Step-by-step edits to a nanobody against the needle protein Hcp from Gilvibacter

The target is Hcp, the protein whose stacked rings form the tube of the type VI secretion system. The sequence used may be one domain of it.

Target, Hcp: MFGQDMPADSVKFPDDFFGRYTGMLTIDNGSNVQEIEMSFELSVTDTLGVYNYVLGYQGQAPREYLLKTVDAVKGLYQVDEQNDIVLDARLVGQTLISIFEVQGNLITTREEFFTDGRMIFEITMVQTDKPEISGGTSEEIPEVKSYPVRVVQRAYLTRRD
Starting binder, a nanobody: QVQLQESGGGLVQAGGSLRLSCAASGSIISKLIMGWYRQAPGKQREFVAISNPKRTEYAGSVKGRFTISRDNAKNTVYLQMNSLEPEDTAVYYCNVGITFLSYWGQGTQVTVSA

Predicted structure:
Amino acid sequence: MFGQDMPADSVKFPDDFFGRYTGMLTIDNGSNVQEIEMSFELSVTDTLGVYNYVLGYQGQAPREYLLKTVDAVKGLYQVDEQNDIVLDARLVGQTLISIFEVQGNLITTREEFFTDGRMIFEITMVQTDKPEISGGTSEEIPEVKSYPVRVVQRAYLTRRD
Amino acid sequence: QVQLQESGGGLVQAGGSLRLSCAASGSIISKLIMGWYRQAPGKQREFVAISNPKRTEYAGSVKGRFTISRDNAKNTVYLQMNSLEPEDTAVYYCNVGITFLSYWGQGTQVTVSA
Repeated sequence: MFGQDMPADSVKFPDDFFGRYTGMLTIDNGSNVQEIEMSFELSVTDTLGVYNYVLGYQGQAPREYLLKTVDAVKGLYQVDEQNDIVLDARLVGQTLISIFEVQGNLITTREEFFTDGRMIFEITMVQTDKPEISGGTSEEIPEVKSYPVRVVQRAYLTRRD
Repeated sequence: QVQLQESGGGLVQAGGSLRLSCAASGSIISKLIMGWYRQAPGKQREFVAISNPKRTEYAGSVKGRFTISRDNAKNTVYLQMNSLEPEDTAVYYCNVGITFLSYWGQGTQVTVSA
């Protein structure tokens, strides 16, 4: 007879991270660095497993998307932009990650949540038609496509209580 | 790549009307969040109106005077501006949001004389 110990600091996504986070978004395109105000919100809807996922960029109307649960055990979600665009997302630990291509841009988004009310929002972007190719010089050296990073966006956001 | 071209700006007397157009390249603007923004000299760009498939929203300062609409067959969004006042003077920009990206037009000048 012995009970199973529960993890001391187990978290429930997205429940433990609901709220509105604000901060400054840094946009670095390799030639220039800009900062704009940014907000991010997660909150409940009337539908189980479906949550508000709202992006706010300085001076723009908010982008009201949905975060939909696909398989919580496997960490599988979707961001539904409510315009026929649906982005697959995977939760690994406390980081929600998506990779998608739109109009020749391959984009990775990361939202890393912390139990103290912080989050890190990050986007990287490369151009899919402009890899640098190397290797492929023998059967022992495979061909590699390397994609130079064109833009990085990063924000350190804090939940408002 | 989405490209946006605004037109229809100009000089108009207070109380007059103008209709702005934003023509978009590409085939599916009917499902995107499209908006109008404006920037007066020395000020930050500010929200004017948005349209998405489900609703429209307006800045309080333009409610009842401005109307956003779409012509999906022409891939064009319009801003009908009535009862114009000198404080409406600005460069007006069209914007579309796709995923985590924003595309902006070059802008069209609206000048409202007293």

Numbering is sequential along each chain, not an antibody scheme. The site centers on a greasy patch on the target's strands (Y53, L55, L87, F100, T109, F121, I123). Around it lie charged residues (R63, E64, E81, D84, E111) and two loops, 59–62 and 81–85. In the starting design, CDR3 covers the patch with F100, while the backbones of its neighbors T99 and L101 hydrogen-bond to the target. CDR1 K31 pairs with target D84, and CDR2 R55 with target E64. Every structure and every change in binding described here is a computer model's prediction; none was observed in an experiment.

Step 1. The first edits were L32→I + I98→L + F100→M, one in CDR1 and two in CDR3. Predicted binding was greatly reduced, so the parent stayed. Binder F100 had lain across the greasy patch, I98 had sat lightly near target I85 and V102, and L32 had grazed N83. The model gave no reliable placement for the edited design, so there are no new contacts to compare. One possible reason is that flexible methionine replaces an aromatic ring poorly on this patch.

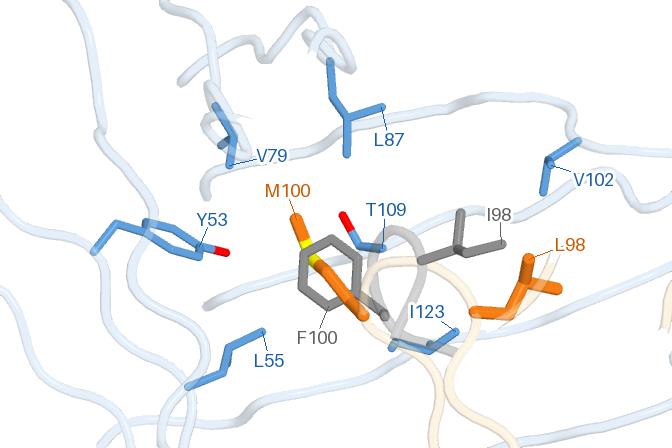
Close-up of F100→M and I98→L, with the old side chains gray, the new ones orange and target residues including Y53, L55, V102 and I123 blue. Here and below, any dashes link polar atoms that lie close in one sampled model; the description keeps to bonds found in a majority of the models.

Step 2. T99→V + Y103→F, both in CDR3, left predicted binding about unchanged, and the parent was kept. The backbone at 99 still hydrogen-bonded to target R63, Y65 and E81, and valine rested against E81, L87 and F100. Phenylalanine at 103 lost the tyrosine's hydrogen bond to target Q103 and made no steady contact. That bond probably contributed little, although a small gain at 99 could have hidden its loss.

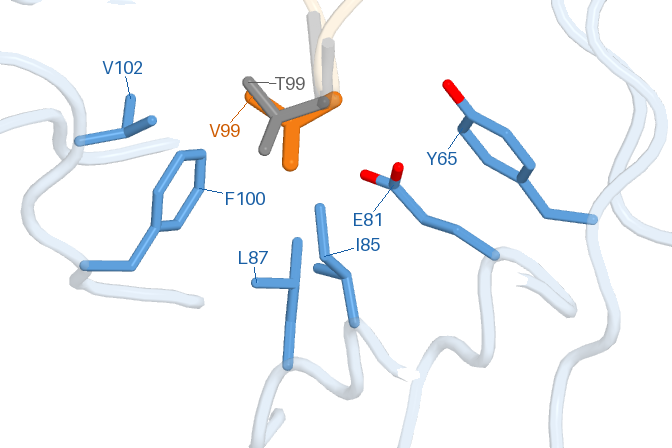
Close-up of T99→V, with target residues including Y65, E81, L87 and F100.

Step 3. K31→L + K54→H + I98→K touched all three CDRs. Computed binding went down by a large margin, and the parent stayed. K31 had formed a salt bridge with target D84, K54 had hydrogen-bonded to Q82, and I98 had sat loosely by I85 and V102. No trustworthy pose came back. Losing the positive charge that faced D84 is a plausible cause, but the three edits cannot be separated.

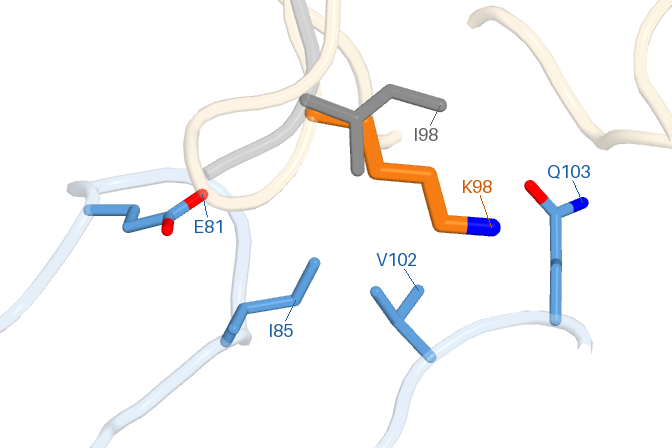
Close-up of I98→K, with target residues E81, I85, V102 and Q103.

Step 4. K31→N + F100→L, in CDR1 and CDR3, was strongly disfavored by the calculation, leaving the parent in place. The old pair had supplied the salt bridge to target D84 and the aromatic cover over the greasy patch. The new complex had no dependable pose. Asparagine carries no charge and leucine no ring, so either loss may have hurt.

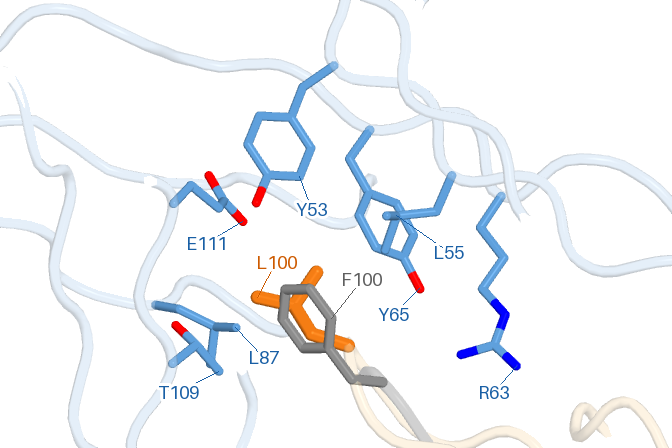
Close-up of F100→L, with target residues including Y53, L55, L87 and T109.

Step 5. With F100→I + S102→H, both in CDR3, predicted binding was again much reduced, and the parent did not change. S102 had hydrogen-bonded to target Q60 and R63, beside the patch that F100 covered. The model could not place the edited binder with confidence. Isoleucine, like leucine and methionine before it, is greasy but not aromatic, which may be the problem; histidine's share is unknown.

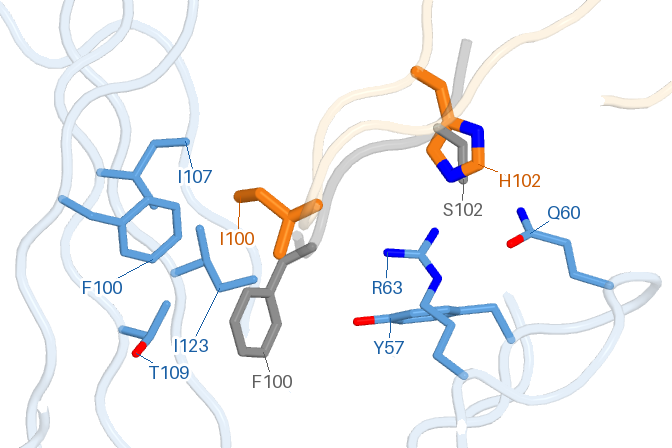
Close-up of F100→I and S102→H, with target residues including Q60, R63, F100 and I123.

Step 6. K31→R + Y103→R, in CDR1 and CDR3, came out about level with the parent, which was retained. Arginine at 31 kept both the salt bridge to target D84 and the contact with N83. At 103, the hydrogen bond to target Q103 gave way to a faint touch on N105. The likely reading is that position 31 needs a positive charge more than it needs lysine in particular.

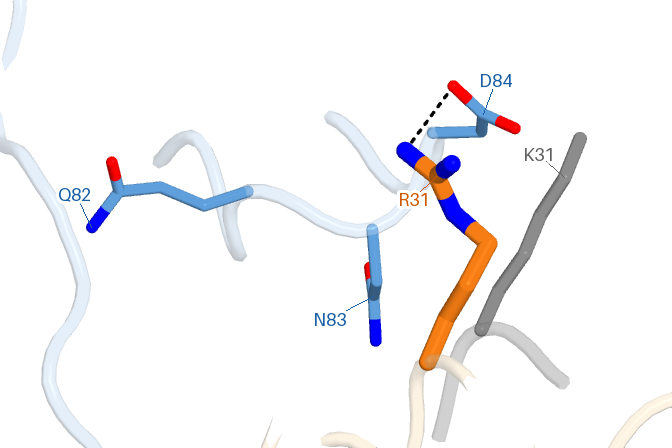
Close-up of K31→R, with target residues Q82, N83 and D84.

Step 7. L32→I + F100→Y, in CDR1 and CDR3, improved predicted binding, and this design became the new parent. Residue 32 still only grazed target N83. Tyrosine at 100 covered the same greasy patch as phenylalanine and added a side-chain hydrogen bond to target Y53, while its backbone gained one to Y57. The ring with a polar tip probably explains much of the gain, though the edits were not tested apart.

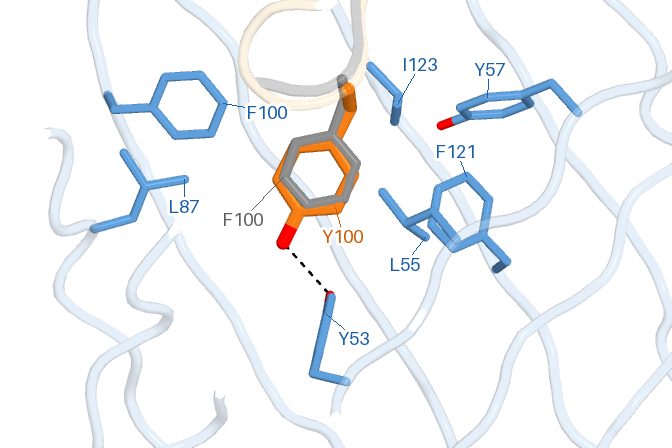
Close-up of F100→Y, with target residues including Y53, Y57, F100 and F121.

Step 8. K54→Q + Y100→V, in CDR2 and CDR3, was disfavored by the calculation, so the parent held. Glutamine at 54 still rested against target Q82. Valine at 100 reached only I107 and I123, giving up the hydrogen bonds to Y53 and Y57 and most of the patch. The small side chain is the likelier culprit, since it is where the contacts were lost.

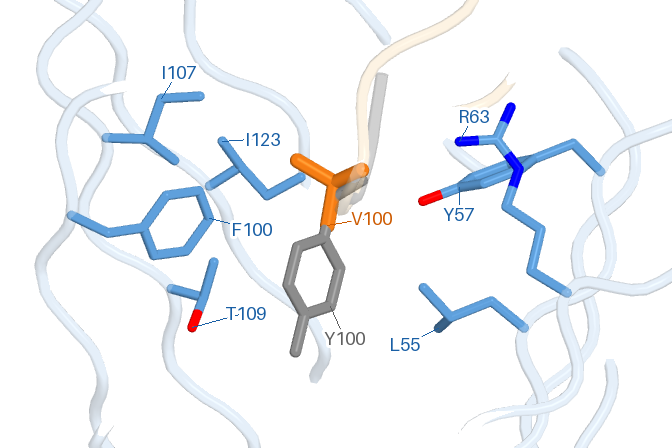
Close-up of Y100→V, with target residues including L55, Y57, I107 and I123.

Step 9. I33→V + T99→S + Y100→F, one edit in CDR1 and two in CDR3, reduced predicted binding. The parent stayed. Valine at 33 lost isoleucine's contact with target R63. Serine at 99 kept the backbone hydrogen bonds and added a side-chain one to E81. Phenylalanine at 100 still covered much of the patch but lost the hydrogen bonds to Y53 and Y57, a loss that may account for part of the drop.

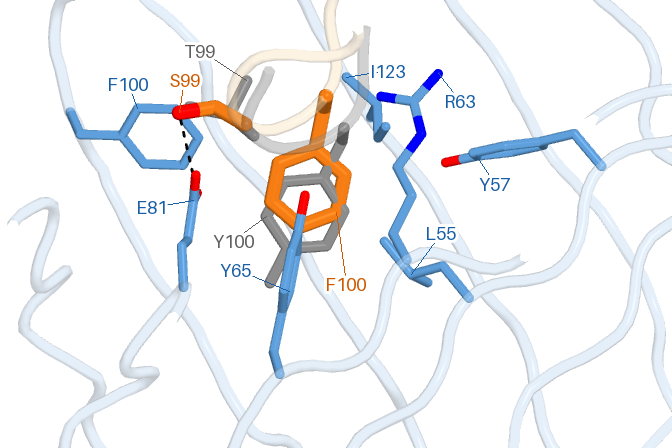
Close-up of Y100→F and T99→S, with target residues including Y57, E81, F100 and I123.

Step 10. I98→A + T99→V, side by side in CDR3, sent computed binding down, and the parent was kept. Isoleucine at 98 had rested against target I85, whereas alanine made only slight contacts. Valine at 99 kept its backbone hydrogen bond to E81 but not those to R63 and Y65, and S102 lost its bond to R63. Alanine is probably too small to fill the space by I85.

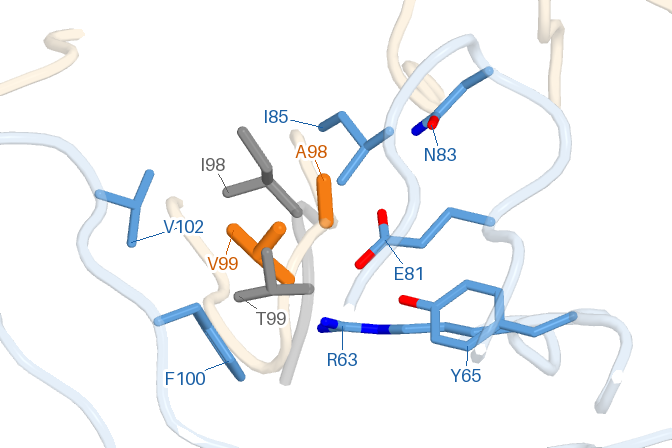
Close-up of T99→V and I98→A, with target residues including R63, E81, I85 and V102.

Step 11. I33→Q + P53→A, in CDR1 and CDR2, improved predicted binding by a large margin and gave a new parent. Isoleucine at 33 had lain against target R63; the glutamine side chain instead hydrogen-bonded to the backbone of A61 and P62. Proline at 53 had rested on N83, and alanine just brushed Q82. Glutamine's polar side chain suits the exposed loop backbone, a likely source of the gain, but neither edit was tried alone.

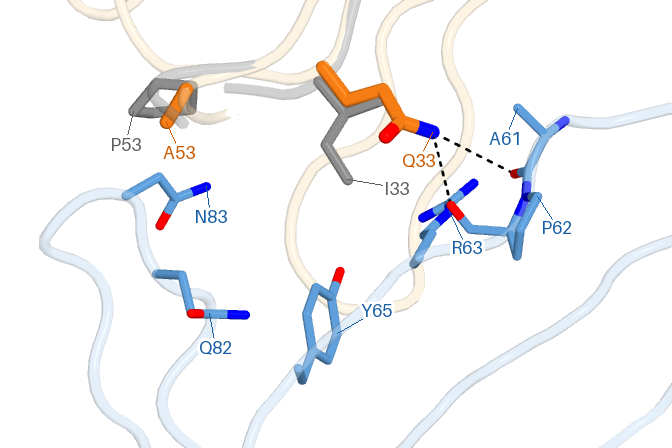
Close-up of I33→Q and P53→A, with target residues including A61, P62, R63 and N83.

Step 12. G97→Q + T99→F + L101→D, all in CDR3, made predicted binding far worse, so the parent remained. T99 had joined its backbone to target R63, Y65 and E81, and L101 had bonded to R63 through its backbone while resting on I107. G97 had only skimmed R63. No firm pose emerged. Aspartate puts a charge where a greasy side chain had met I107, one possible reason among three edits.

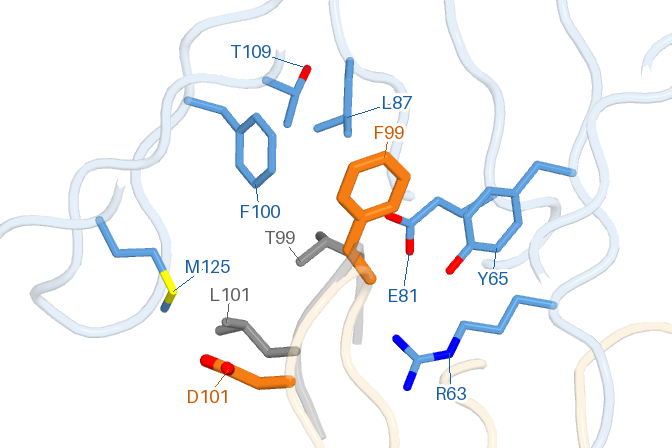
Close-up of T99→F and L101→D, with target residues including R63, E81, F100 and M125.

Step 13. K54→L + I98→F + T99→S, one edit in CDR2 and two in CDR3, was favored by the calculation and became the new parent. Leucine at 54 still rested on target Q82. Phenylalanine at 98 kept I85 and added V102 and Q103. Serine at 99 gained a side-chain hydrogen bond to E81, although S102 lost its bonds to Q60 and R63. The larger aromatic at 98 probably helped, but the credit cannot be divided.

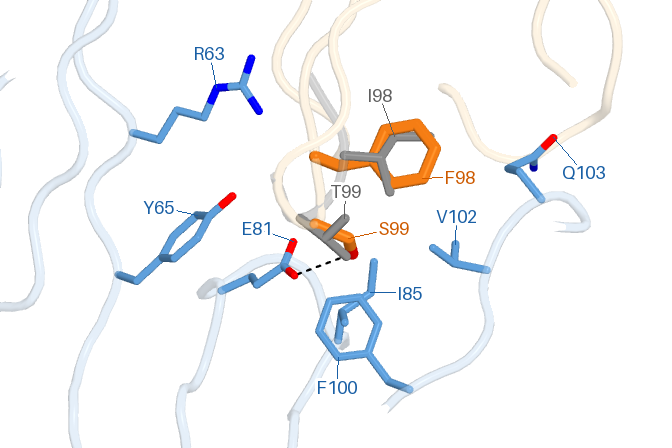
Close-up of T99→S and I98→F, with target residues including E81, I85, V102 and Q103.

Step 14. I28→Q + Q33→H + S99→F, two edits in CDR1 and one in CDR3, greatly reduced predicted binding and left the parent as it was. Q33 had held the backbone of target A61 and P62, S99 had bonded to Y65 and E81, and I28 had lightly met Q103. The edited complex had no reliable pose. Phenylalanine may simply be too bulky at 99, where it had also been part of the failed set in step 12.

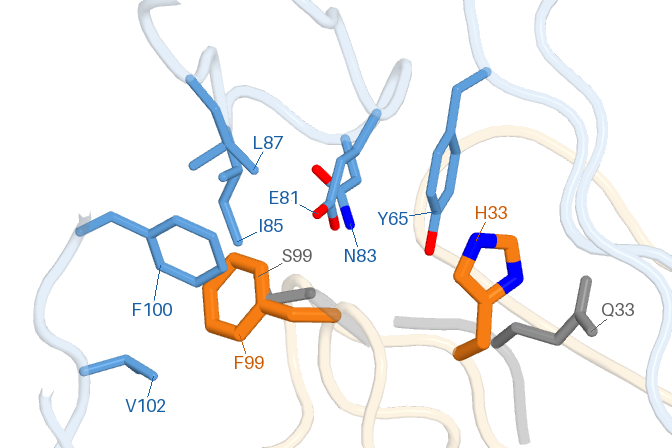
Close-up of S99→F and Q33→H, with target residues including Y65, E81, I85 and F100.

Step 15. R55→Q + N95→S + G97→I, in CDR2 and CDR3, lowered computed binding, and the parent stayed. Glutamine at 55 lost arginine's salt bridge to target E64. Serine at 95 let go of a faint contact with Q60, and isoleucine at 97 leaned on R63 while L101 lost its backbone bond to that residue. Some new hydrogen bonds formed around target Q58 and G59. Losing the charge pair at E64 is a reasonable explanation.

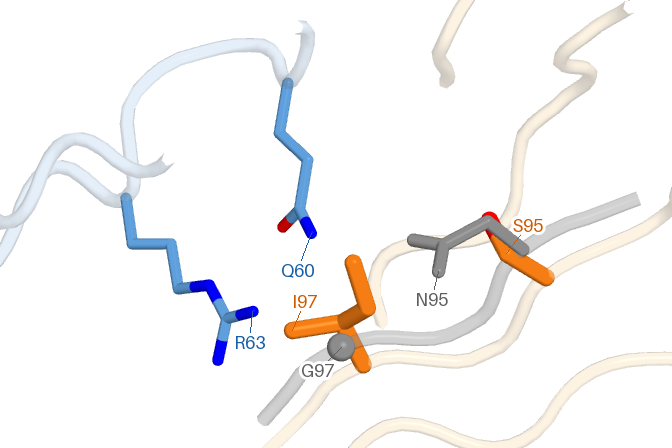
Close-up of G97→I and N95→S, with target residues Q60 and R63.

Step 16. I32→M + S99→T, in CDR1 and CDR3, left predicted binding essentially where it was, so the parent was not replaced. Methionine at 32 rested more fully on target N83 and I85. Threonine at 99 gave up the side-chain bond to E81 and the backbone bond to Y65, but touched I85, F100 and V102 instead. These gains and losses may roughly cancel.

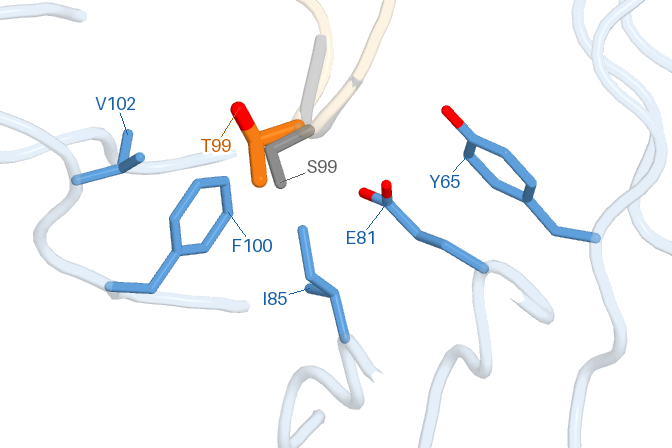
Close-up of S99→T, with target residues including Y65, E81, I85 and V102.

Step 17. F98→L + S99→A + Y100→K, three neighbors in CDR3, drove predicted binding sharply down; the parent stood. Lysine at 100 formed a salt bridge with target E111 and hydrogen bonds to Y53 and T109, yet no longer covered F100, F121 or I123. Leucine at 98 kept only V102, and alanine at 99 lost the side-chain bond to E81. A charge set on a greasy patch may cost more than the new pairing returns.

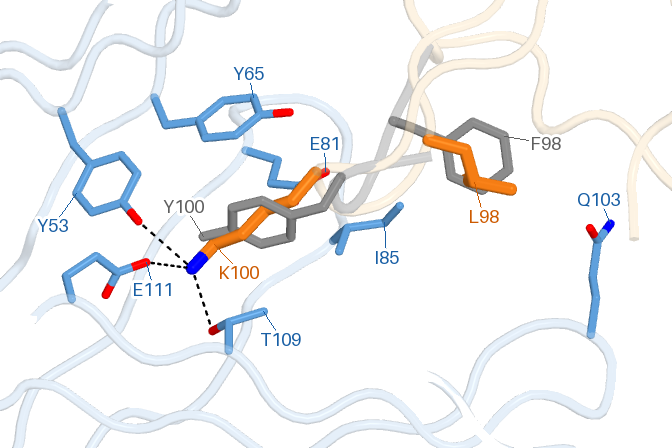
Close-up of Y100→K and F98→L, with target residues including Y53, I85, T109 and E111.

Step 18. I32→W + L54→D + Y100→R placed one edit in each CDR, and the calculation strongly disfavored the set. The parent was unchanged. Arginine at 100 also paired with target E111 but lost L87, F100, F121 and I123. Aspartate at 54 lost its contact with Q82, tryptophan at 32 only brushed Q103, and the whole binder shifted, freeing K31 from N83 and D84. As with lysine, the charge probably fits the greasy patch badly.

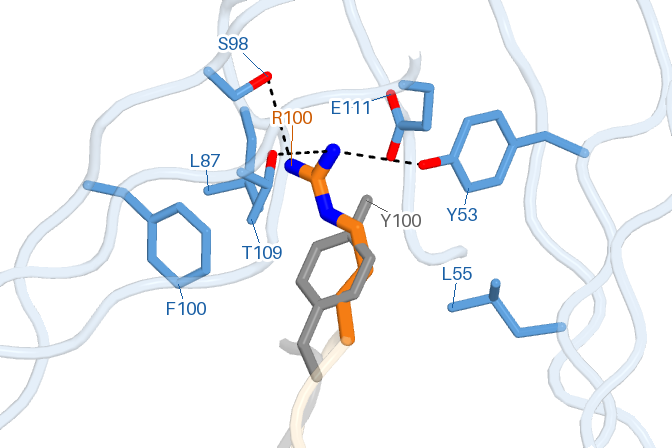
Close-up of Y100→R, with target residues including Y53, F100, T109 and E111.

The best design overall is the one from step 13, with predicted binding far better than the start. It carries L32→I, I33→Q, P53→A, K54→L, I98→F, T99→S and F100→Y.

Final binder: QVQLQESGGGLVQAGGSLRLSCAASGSIISKIQMGWYRQAPGKQREFVAISNALRTEYAGSVKGRFTISRDNAKNTVYLQMNSLEPEDTAVYYCNVGFSYLSYWGQGTQVTVSA

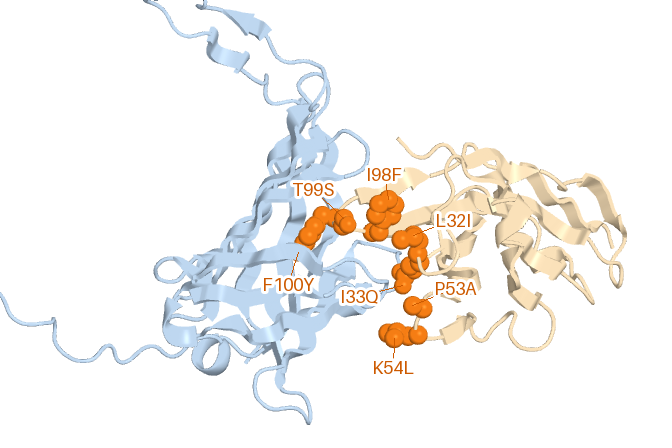
The whole final complex, with the target pale blue, the binder pale orange and the side chains that differ from the start shown as orange spheres.

What this target wants from a binder, as far as the predictions go, is first an aromatic side chain at position 100 to cover the patch around target F100, F121 and I123. Tyrosine is favored, because it can also hydrogen-bond to Y53. Sets with smaller aliphatic, methionine or charged side chains there all scored worse, even when the charge reached E111.

Next to it, position 98 seems to want a large greasy side chain against I85 and V102, with phenylalanine favored; sets with alanine, leucine or lysine lost ground. Position 99 appears to suit something small, since serine and threonine came out about level and phenylalanine appeared only in sets that failed badly. Its backbone bonds to the target are worth preserving.

Around the rim, the predictions favor a positive charge at 31 facing D84, where lysine and arginine did equally well, and arginine at 55 facing E64. Glutamine at 33 looks well suited to the backbone of A61 and P62, though it arrived together with P53→A. At 54, leucine against Q82 was part of a favored set, while aspartate came only in a poor one. Position 103 tolerated change.

The things to avoid are charge on the greasy patch, loss of the ring at 100 and loss of the positive charges facing D84 and E64. Most edits were tested in groups, so the lessons for single positions remain tentative.